# Editing a minibinder against a VOC family protein

The target is a VOC family protein from an Alphaproteobacteria bacterium.

Target sequence: MARIKHIALVTDDPAKTAEFYKQHFGLTELYRRPTDTGEKGVWLSDGYIYFAILKYGTGDAPKLGPGQTSDLRGIHHIGFQVDDIQETAAALEAAGVQPAPMDRSRPREVRPMGPPSEAVNLKYLGPDAVHFDVRQRGWDEAIELGMDRYELTPANEKAAE

Starting binder sequence: MRIRLRLDGKKVIVEIEDDKVIVIMPKEDDNPEKMKKIQEELAKEVREYLNTDKPIYFVILDD

Modelled complex:
Amino acid sequence: MARIKHIALVTDDPAKTAEFYKQHFGLTELYRRPTDTGEKGVWLSDGYIYFAILKYGTGDAPKLGPGQTSDLRGIHHIGFQVDDIQETAAALEAAGVQPAPMDRSRPREVRPMGPPSEAVNLKYLGPDAVHFDVRQRGWDEAIELGMDRYELTPANEKAAE
Amino acid sequence: MRIRLRLDGKKVIVEIEDDKVIVIMPKEDDNPEKMKKIQEELAKEVREYLNTDKPIYFVILDD
Repeated sequence: MARIKHIALVTDDPAKTAEFYKQHFGLTELYRRPTDTGEKGVWLSDGYIYFAILKYGTGDAPKLGPGQTSDLRGIHHIGFQVDDIQETAAALEAAGVQPAPMDRSRPREVRPMGPPSEAVNLKYLGPDAVHFDVRQRGWDEAIELGMDRYELTPANEKAAE
Repeated sequence: MRIRLRLDGKKVIVEIEDDKVIVIMPKEDDNPEKMKKIQEELAKEVREYLNTDKPIYFVILDD
């Protein structure tokens, strides 16, 4: 059975929006990504959901689906964690589910420096053109990295043996 | 085997499998060329740390 593990919310101000959810619901900040003019995103979690709070700019136009405009705000997509992404993708595609317009980066072949085939993030359009992601692996690891208070040593020293 | 490392100020999970190494990390830069350089430097550091010739793959978490 798949799990709902990811929510992506688009906002004008990721830092302000993230502070709202941290203040009122006690969500943990995993990490954030700054730009010259503010934050591109802030990622939160309750320990289960990988909650992305994002700002879309002009470079994000390919992420707009049918009926969406550049002033999009609110939930952009949800993500399903599955046990076997290759099997799930084959079933979705056999059912006629369309890749999202921006999913031109989907690798057909495993590449050095890219993800292995079991760790790709696939993007589709669901009913009413709602975007959704499918992953087998990645969201739990992101939550672990961001919530882990265990600090590892510099690269020349092992932290686990 | 899984290790948690801080390399060049970046927290990563390194998974060592029989035939490959997987580096799992959040995306650090929206510029594709800068992100590619970050990955190349990290791969070099991971290869030296593990003293391995296994192929190194990345899971970059973005959105």

All structures and outcomes here are computed predictions, untested by experiment.

## Asparagine in place of Glu15, leucine in place of Ile56

With Asn15 and Leu56, the binder's predicted interface is about as good as that of the baseline, the best design so far and for now the starting sequence. Glu15, on strand 2, forms a salt bridge with target Arg137 but lies near the like charge of target Glu141. Asparagine hardly reaches either, so lost attraction and relieved repulsion may cancel. Position 56, on strand 4, only grazes target Met113 with either side chain. Neither edit is kept.

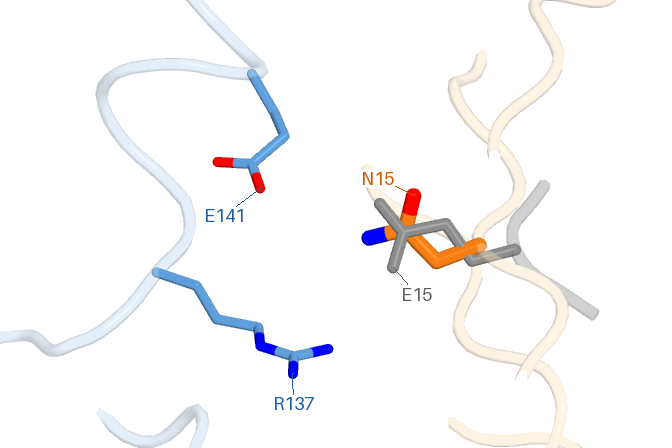
Asparagine (orange) in place of binder Glu15 (gray), with target Arg137 and Glu141 (blue). Here and below, any dashes link polar atoms that lie close in one sampled model; the text goes by what most predictions agree on, which may be fewer bonds.

## Glutamine in place of Lys27

Glutamine at this loop position makes little difference to predicted binding. It rests against target Arg33 as lysine does, suggesting that the contact needs no positive charge. Elsewhere, binder Asp62 loses its salt bridge to that arginine. The baseline stands.

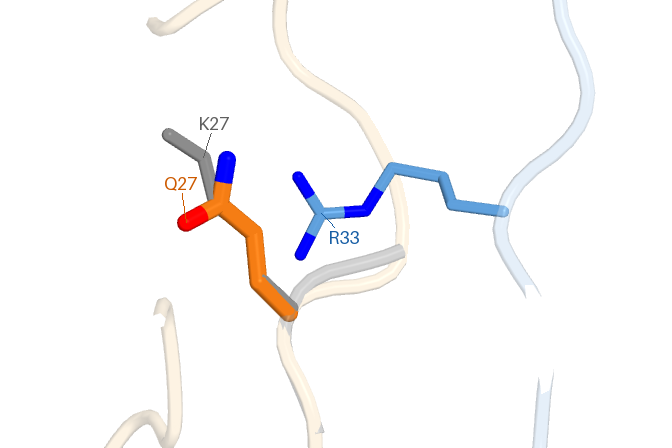
Glutamine in place of binder Lys27, with target Arg33.

## Lysine in place of Ile24, tryptophan in place of Asp29

The binder receives Lys24 and Trp29, and its predicted affinity falls sharply. In the baseline, Ile24 on strand 3 lies against target Glu141, while loop residue Asp29 only brushes target Arg33. The mutant cannot be placed reliably on the target, so its contacts offer no explanation. Both edits are dropped.

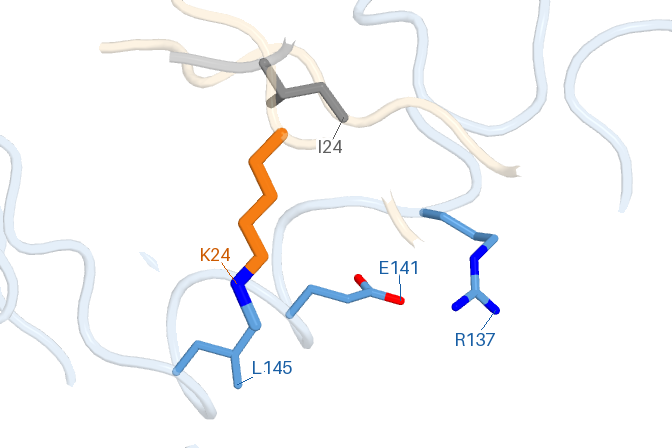
Lysine in place of binder Ile24, with target Arg137, Glu141 and Leu145.

## Tryptophan in place of Ile13, glutamate in place of Ile24

In silico, Trp13 and Glu24 together should lower affinity. On strand 2, tryptophan covers the same target helix residues as isoleucine: Glu141, Glu144 and Leu145. Glu24 gains a salt bridge with target Arg137 but presses a negative charge against target Glu141. That repulsion may outweigh the gain, although the bulk of tryptophan could also matter. The baseline is unchanged.

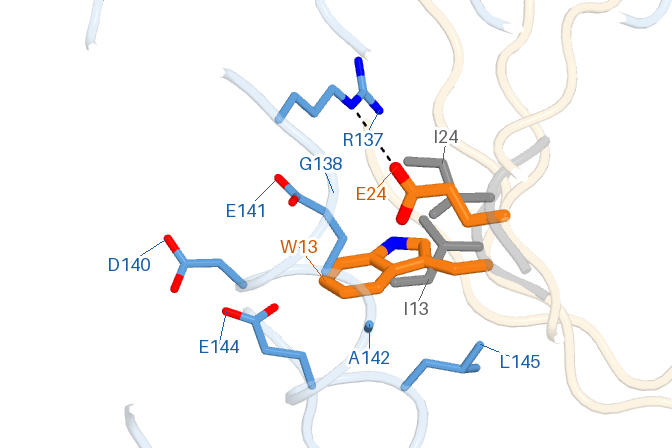
Tryptophan and glutamate in place of binder Ile13 and Ile24, with target residues including Arg137, Glu141, Glu144 and Leu145.

## Phenylalanine in place of Arg6, lysine in place of Tyr49

For the mutant with Phe6 and Lys49, modelled binding is on par with the baseline. Arg6 on strand 1 touches target Leu152, and Tyr49 in the binder's helix meets target Ala155 and Lys158. Neither replacement holds a lasting contact, which suggests that these contacts with the target's tail contribute little. Neither edit is carried forward.

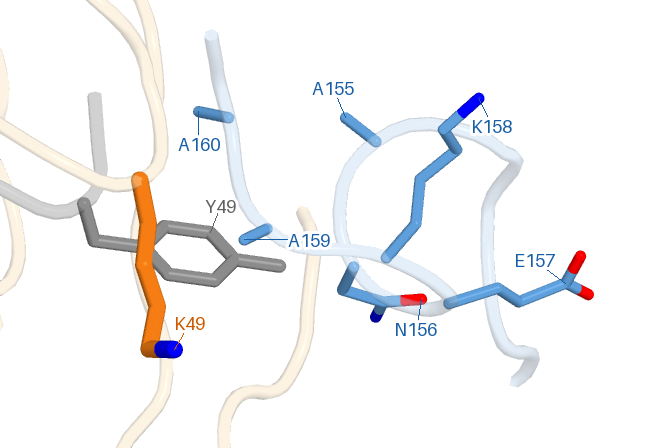
Lysine in place of binder Tyr49, with target residues Ala155 through Ala160.

## Arginine in place of Lys27

The predicted effect of Arg27, judged against the baseline, is neutral. The loop still leans on target Arg33, with the two positive charges close together. Lysine, glutamine and arginine fare alike, so this position appears to tolerate long polar side chains. Lys27 stays.

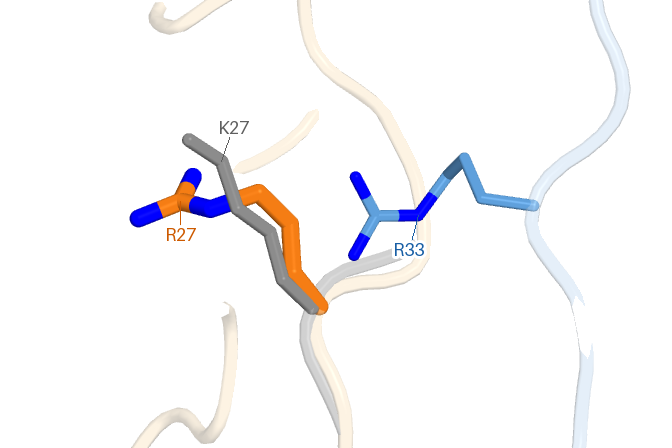
Arginine in place of binder Lys27, with target Arg33.

## Tyrosine in place of Ile3

With Tyr3, the interface is predicted to be better than that of the baseline. Neither side chain at this strand 1 position makes a persistent target contact. Elsewhere, binder Arg2 loses its salt bridge to target Glu141, and binder Arg4 leaves target Leu152. The contacts do not explain the gain, though an effect on the binder's own fold is possible. This mutant becomes the baseline.

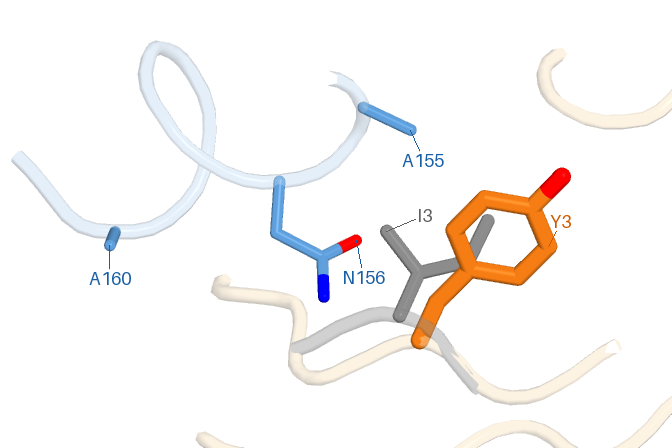
Tyrosine in place of binder Ile3, with target Ala155, Asn156 and Ala160.

## Tryptophan in place of Leu61, tyrosine in place of Asp62

Together, Trp61 and Tyr62 are a large loss for predicted binding. Leu61, on strand 4, nestles among target Tyr50, Arg135, Gly138 and Ala142. Tryptophan gives up target Arg135 and Gly138 and reaches target Leu145, perhaps because it is too large for the original site.

In the adjoining loop, tyrosine trades the salt bridge between Asp62 and target Arg33 for glancing contact with target Trp43 and Tyr50. Either edit could be responsible, and both are discarded.

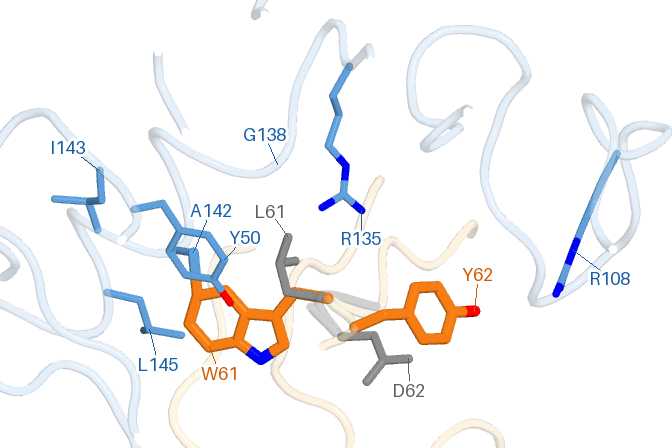
Tryptophan and tyrosine in place of binder Leu61 and Asp62, with target residues including Tyr50, Arg135, Gly138 and Ala142.

## Phenylalanine in place of Ile24, isoleucine in place of Leu61

The binder takes on Phe24 and Ile61, and its computed affinity rises. Where Ile24 meets only target Glu141, the aromatic ring also spreads over target Arg137 and Gly138. Ile61 retains target Tyr50, Gly138 and Ala142 while releasing target Arg135. Broader packing without added charge at position 24 is a plausible cause, but neither edit is tested alone. Both join the baseline.

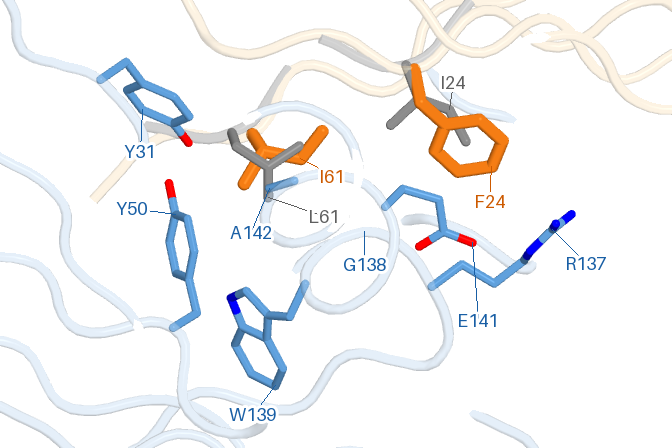
Isoleucine and phenylalanine in place of binder Leu61 and Ile24, with target residues including Tyr50, Arg137, Gly138 and Glu141.

## Tryptophan in place of Ile56, phenylalanine in place of Asp63

By computation, Trp56 and Phe63 should lower affinity greatly. Trp56 gains a backbone hydrogen bond with target Met113. The terminal Asp63, although near the like charge of target Asp133, makes a backbone hydrogen bond to target His6 and a salt bridge with target Lys123. Phenylalanine loses both and settles against target Tyr31, Trp43 and Tyr50. Aromatic packing may be a poor exchange for that polar anchor, though Trp56 could share the blame. The baseline stands.

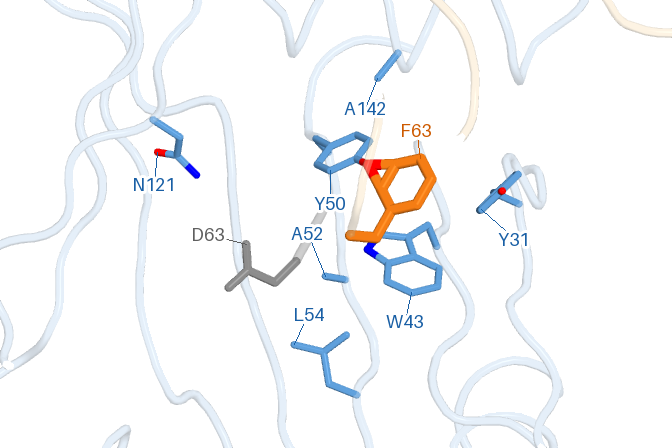
Phenylalanine in place of binder Asp63, with target residues including Tyr31, Trp43 and Tyr50.

## Leucine in place of Phe24, glutamate in place of Ile61

The mutant carrying Leu24 and Glu61 is predicted to bind far more weakly than the baseline. Leucine reaches only target Glu141, surrendering the ring's wider coverage. Glutamate hydrogen bonds to target Tyr31 and still touches target Ala142, but leaves target Tyr50 and Gly138. Reduced packing and a charge in a largely nonpolar site may both contribute. Phe24 and Ile61 remain.

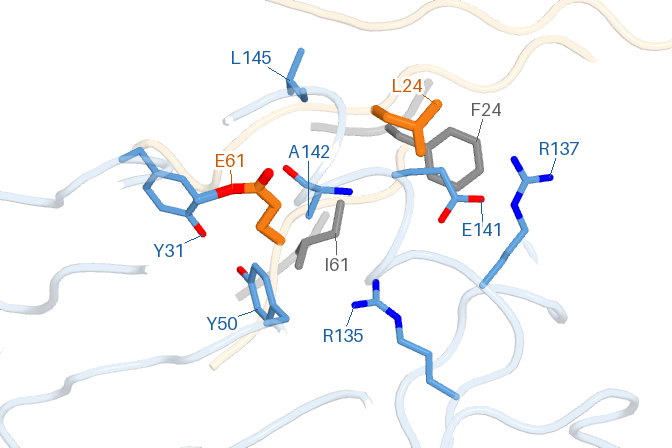
Glutamate and leucine in place of binder Ile61 and Phe24, with target residues including Tyr31, Tyr50, Glu141 and Ala142.

## Leucine in place of Ile22, glycine in place of Asp62

The effect of Leu22 and Gly62 on modelled binding is an improvement over the baseline. On strand 3, position 22 moves its contact from target Pro116 to target Glu118. Glycine gives up the salt bridge with target Arg33 but preserves the backbone hydrogen bond to target Tyr50.

Nearby, binder Val59 now meets target Glu118, and the backbone of binder Ile60 hydrogen bonds to target Arg135. Binder Gln39 and Ala43 let go of target Met113, and binder Glu17 loses its salt bridge to target Arg137. Glycine's flexibility may help strand 4 settle, but its effect cannot be separated from leucine's. Both edits enter the baseline.

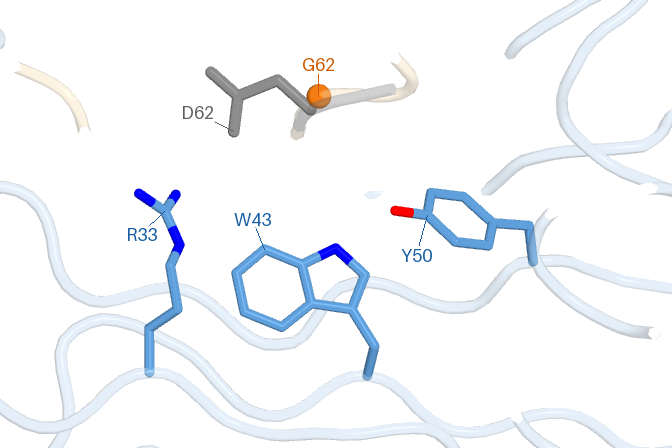
Glycine in place of binder Asp62, with target Arg33, Trp43 and Tyr50.

## Glutamine in place of both Leu22 and Ile60

With Gln22 and Gln60, the interface is expected to be far worse than that of the baseline. Gln22 hydrogen bonds to target Glu118 and touches target Pro116, while Gln60 on strand 4 keeps the backbone bond to target Arg135. Binder Val59 loses target Glu118, but the contacts hardly account for so large a drop. Making two hydrophobic strand residues polar may loosen the binder's own packing. Neither edit is kept.

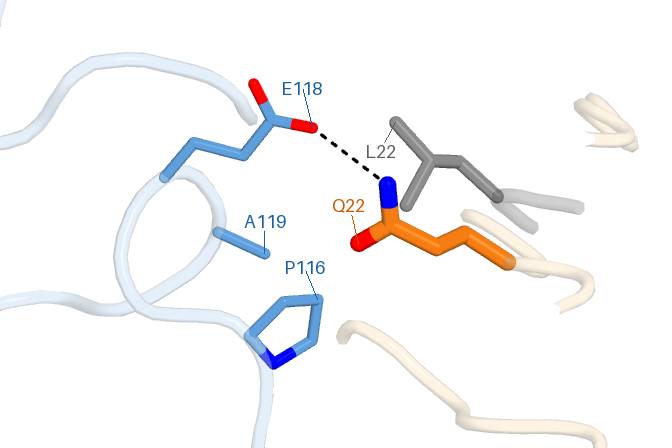
Glutamine in place of binder Leu22, with target Pro116, Glu118 and Ala119.

## Valine in place of Ile16

Valine at this strand 2 position is of little consequence for predicted binding. Neither residue engages the target consistently, and both are branched side chains suited to a strand. Binder Lys11 loses its contacts with target Leu145 at no evident cost. The baseline retains Ile16.

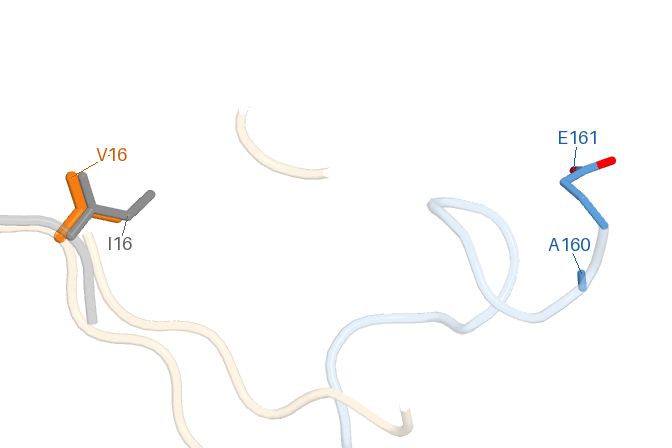
Valine in place of binder Ile16, with target Ala160 and Glu161.

## Aspartate in place of Val59, valine in place of Asp63

The binder is given Asp59 and Val63, and its predicted affinity falls steeply. On strand 4, position 59 exchanges packing against target Glu118 and Ala119 for a salt bridge with target Arg135. In the current baseline, Asp63 pairs with target Arg33 and Lys63. Valine cannot form those salt bridges, though it keeps the backbone bond to target His6 and the contact with target Leu54.

The whole binder also shifts, bringing its Glu15 near target Glu141 and its Asp30 near target Asp60. Lost packing, lost terminal salt bridges and these repulsions may all contribute. Both edits are dropped.

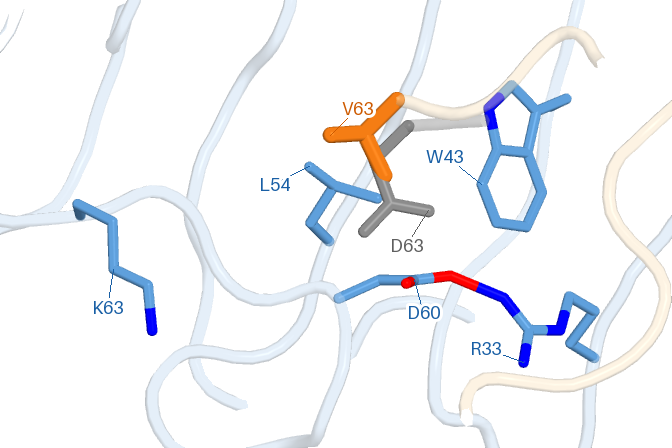
Valine in place of binder Asp63, with target Arg33, Trp43, Leu54, Asp60 and Lys63.

## Leucine in place of Pro26

In silico, Leu26 should lower affinity for the target. Proline, on strand 3, rests on target Tyr31, and leucine extends that contact to target Ala142 and Leu145. Binder Gly62 gains a backbone hydrogen bond to target Arg33, but binder Asp63 loses its own to target His6. The extra packing may not repay a disturbed terminus or the loss of proline's rigidity. Pro26 stays.

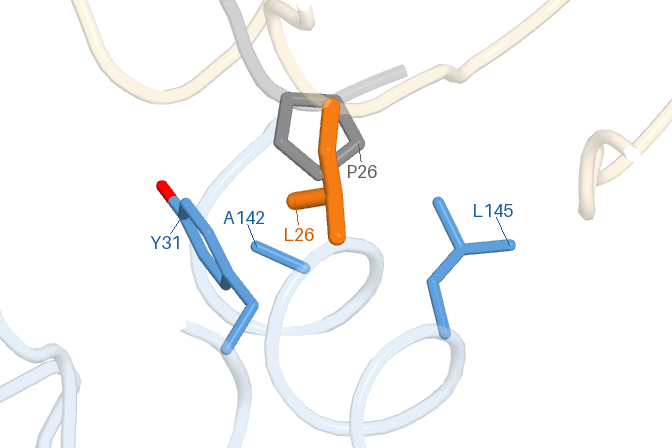
Leucine in place of binder Pro26, with target Tyr31, Ala142 and Leu145.

## The final design and what the target favors

The best design carries tyrosine in place of Ile3, leucine in place of Ile22, phenylalanine in place of Ile24, isoleucine in place of Leu61 and glycine in place of Asp62. It is predicted to bind far better than the starting binder, and its interface is modelled with confidence.

Final binder sequence: MRYRLRLDGKKVIVEIEDDKVLVFMPKEDDNPEKMKKIQEELAKEVREYLNTDKPIYFVIIGD

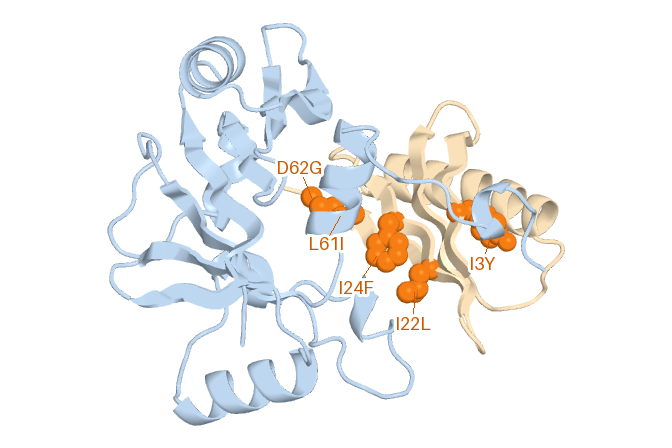
The final complex, with the target pale blue, the binder pale orange and side chains that differ from the start as orange spheres.

The predictions favor uncharged packing residues along the binder's strands. Binder Ile13 covers target Glu141, Glu144 and Leu145, and the ring of binder Phe24 lies over target Arg137 and Glu141. The medium-sized aliphatic side chain of binder Ile61 fits against target Tyr50, Gly138 and Ala142. Binder Leu22 and Val59 meet target Glu118, and binder Pro26 rests on target Tyr31. Tyrosine is favored at binder position 3 despite having no steady contact.

Polar contacts surround this patch. At the binder's C terminus, the backbones of Ile60, Gly62 and Asp63 hydrogen bond to target Arg135, Tyr50 and His6, respectively, and the acidic final residue pairs with target Arg33 and Lys63. The binder's basic Arg2, Arg4, Lys11 and Lys20 complement target Glu144, Asp148 and Glu118, although no mutant tests them. Binder positions 6, 15, 16, 27 and 49 tolerate the replacements tried.

The predictions disfavor leucine at binder position 26. With less certainty, because the edits come in pairs, they also disfavor a charge at 24, 59 or 61, large aromatics at 61 and 62, glutamines at 22 and 60, and a hydrophobic residue at 63.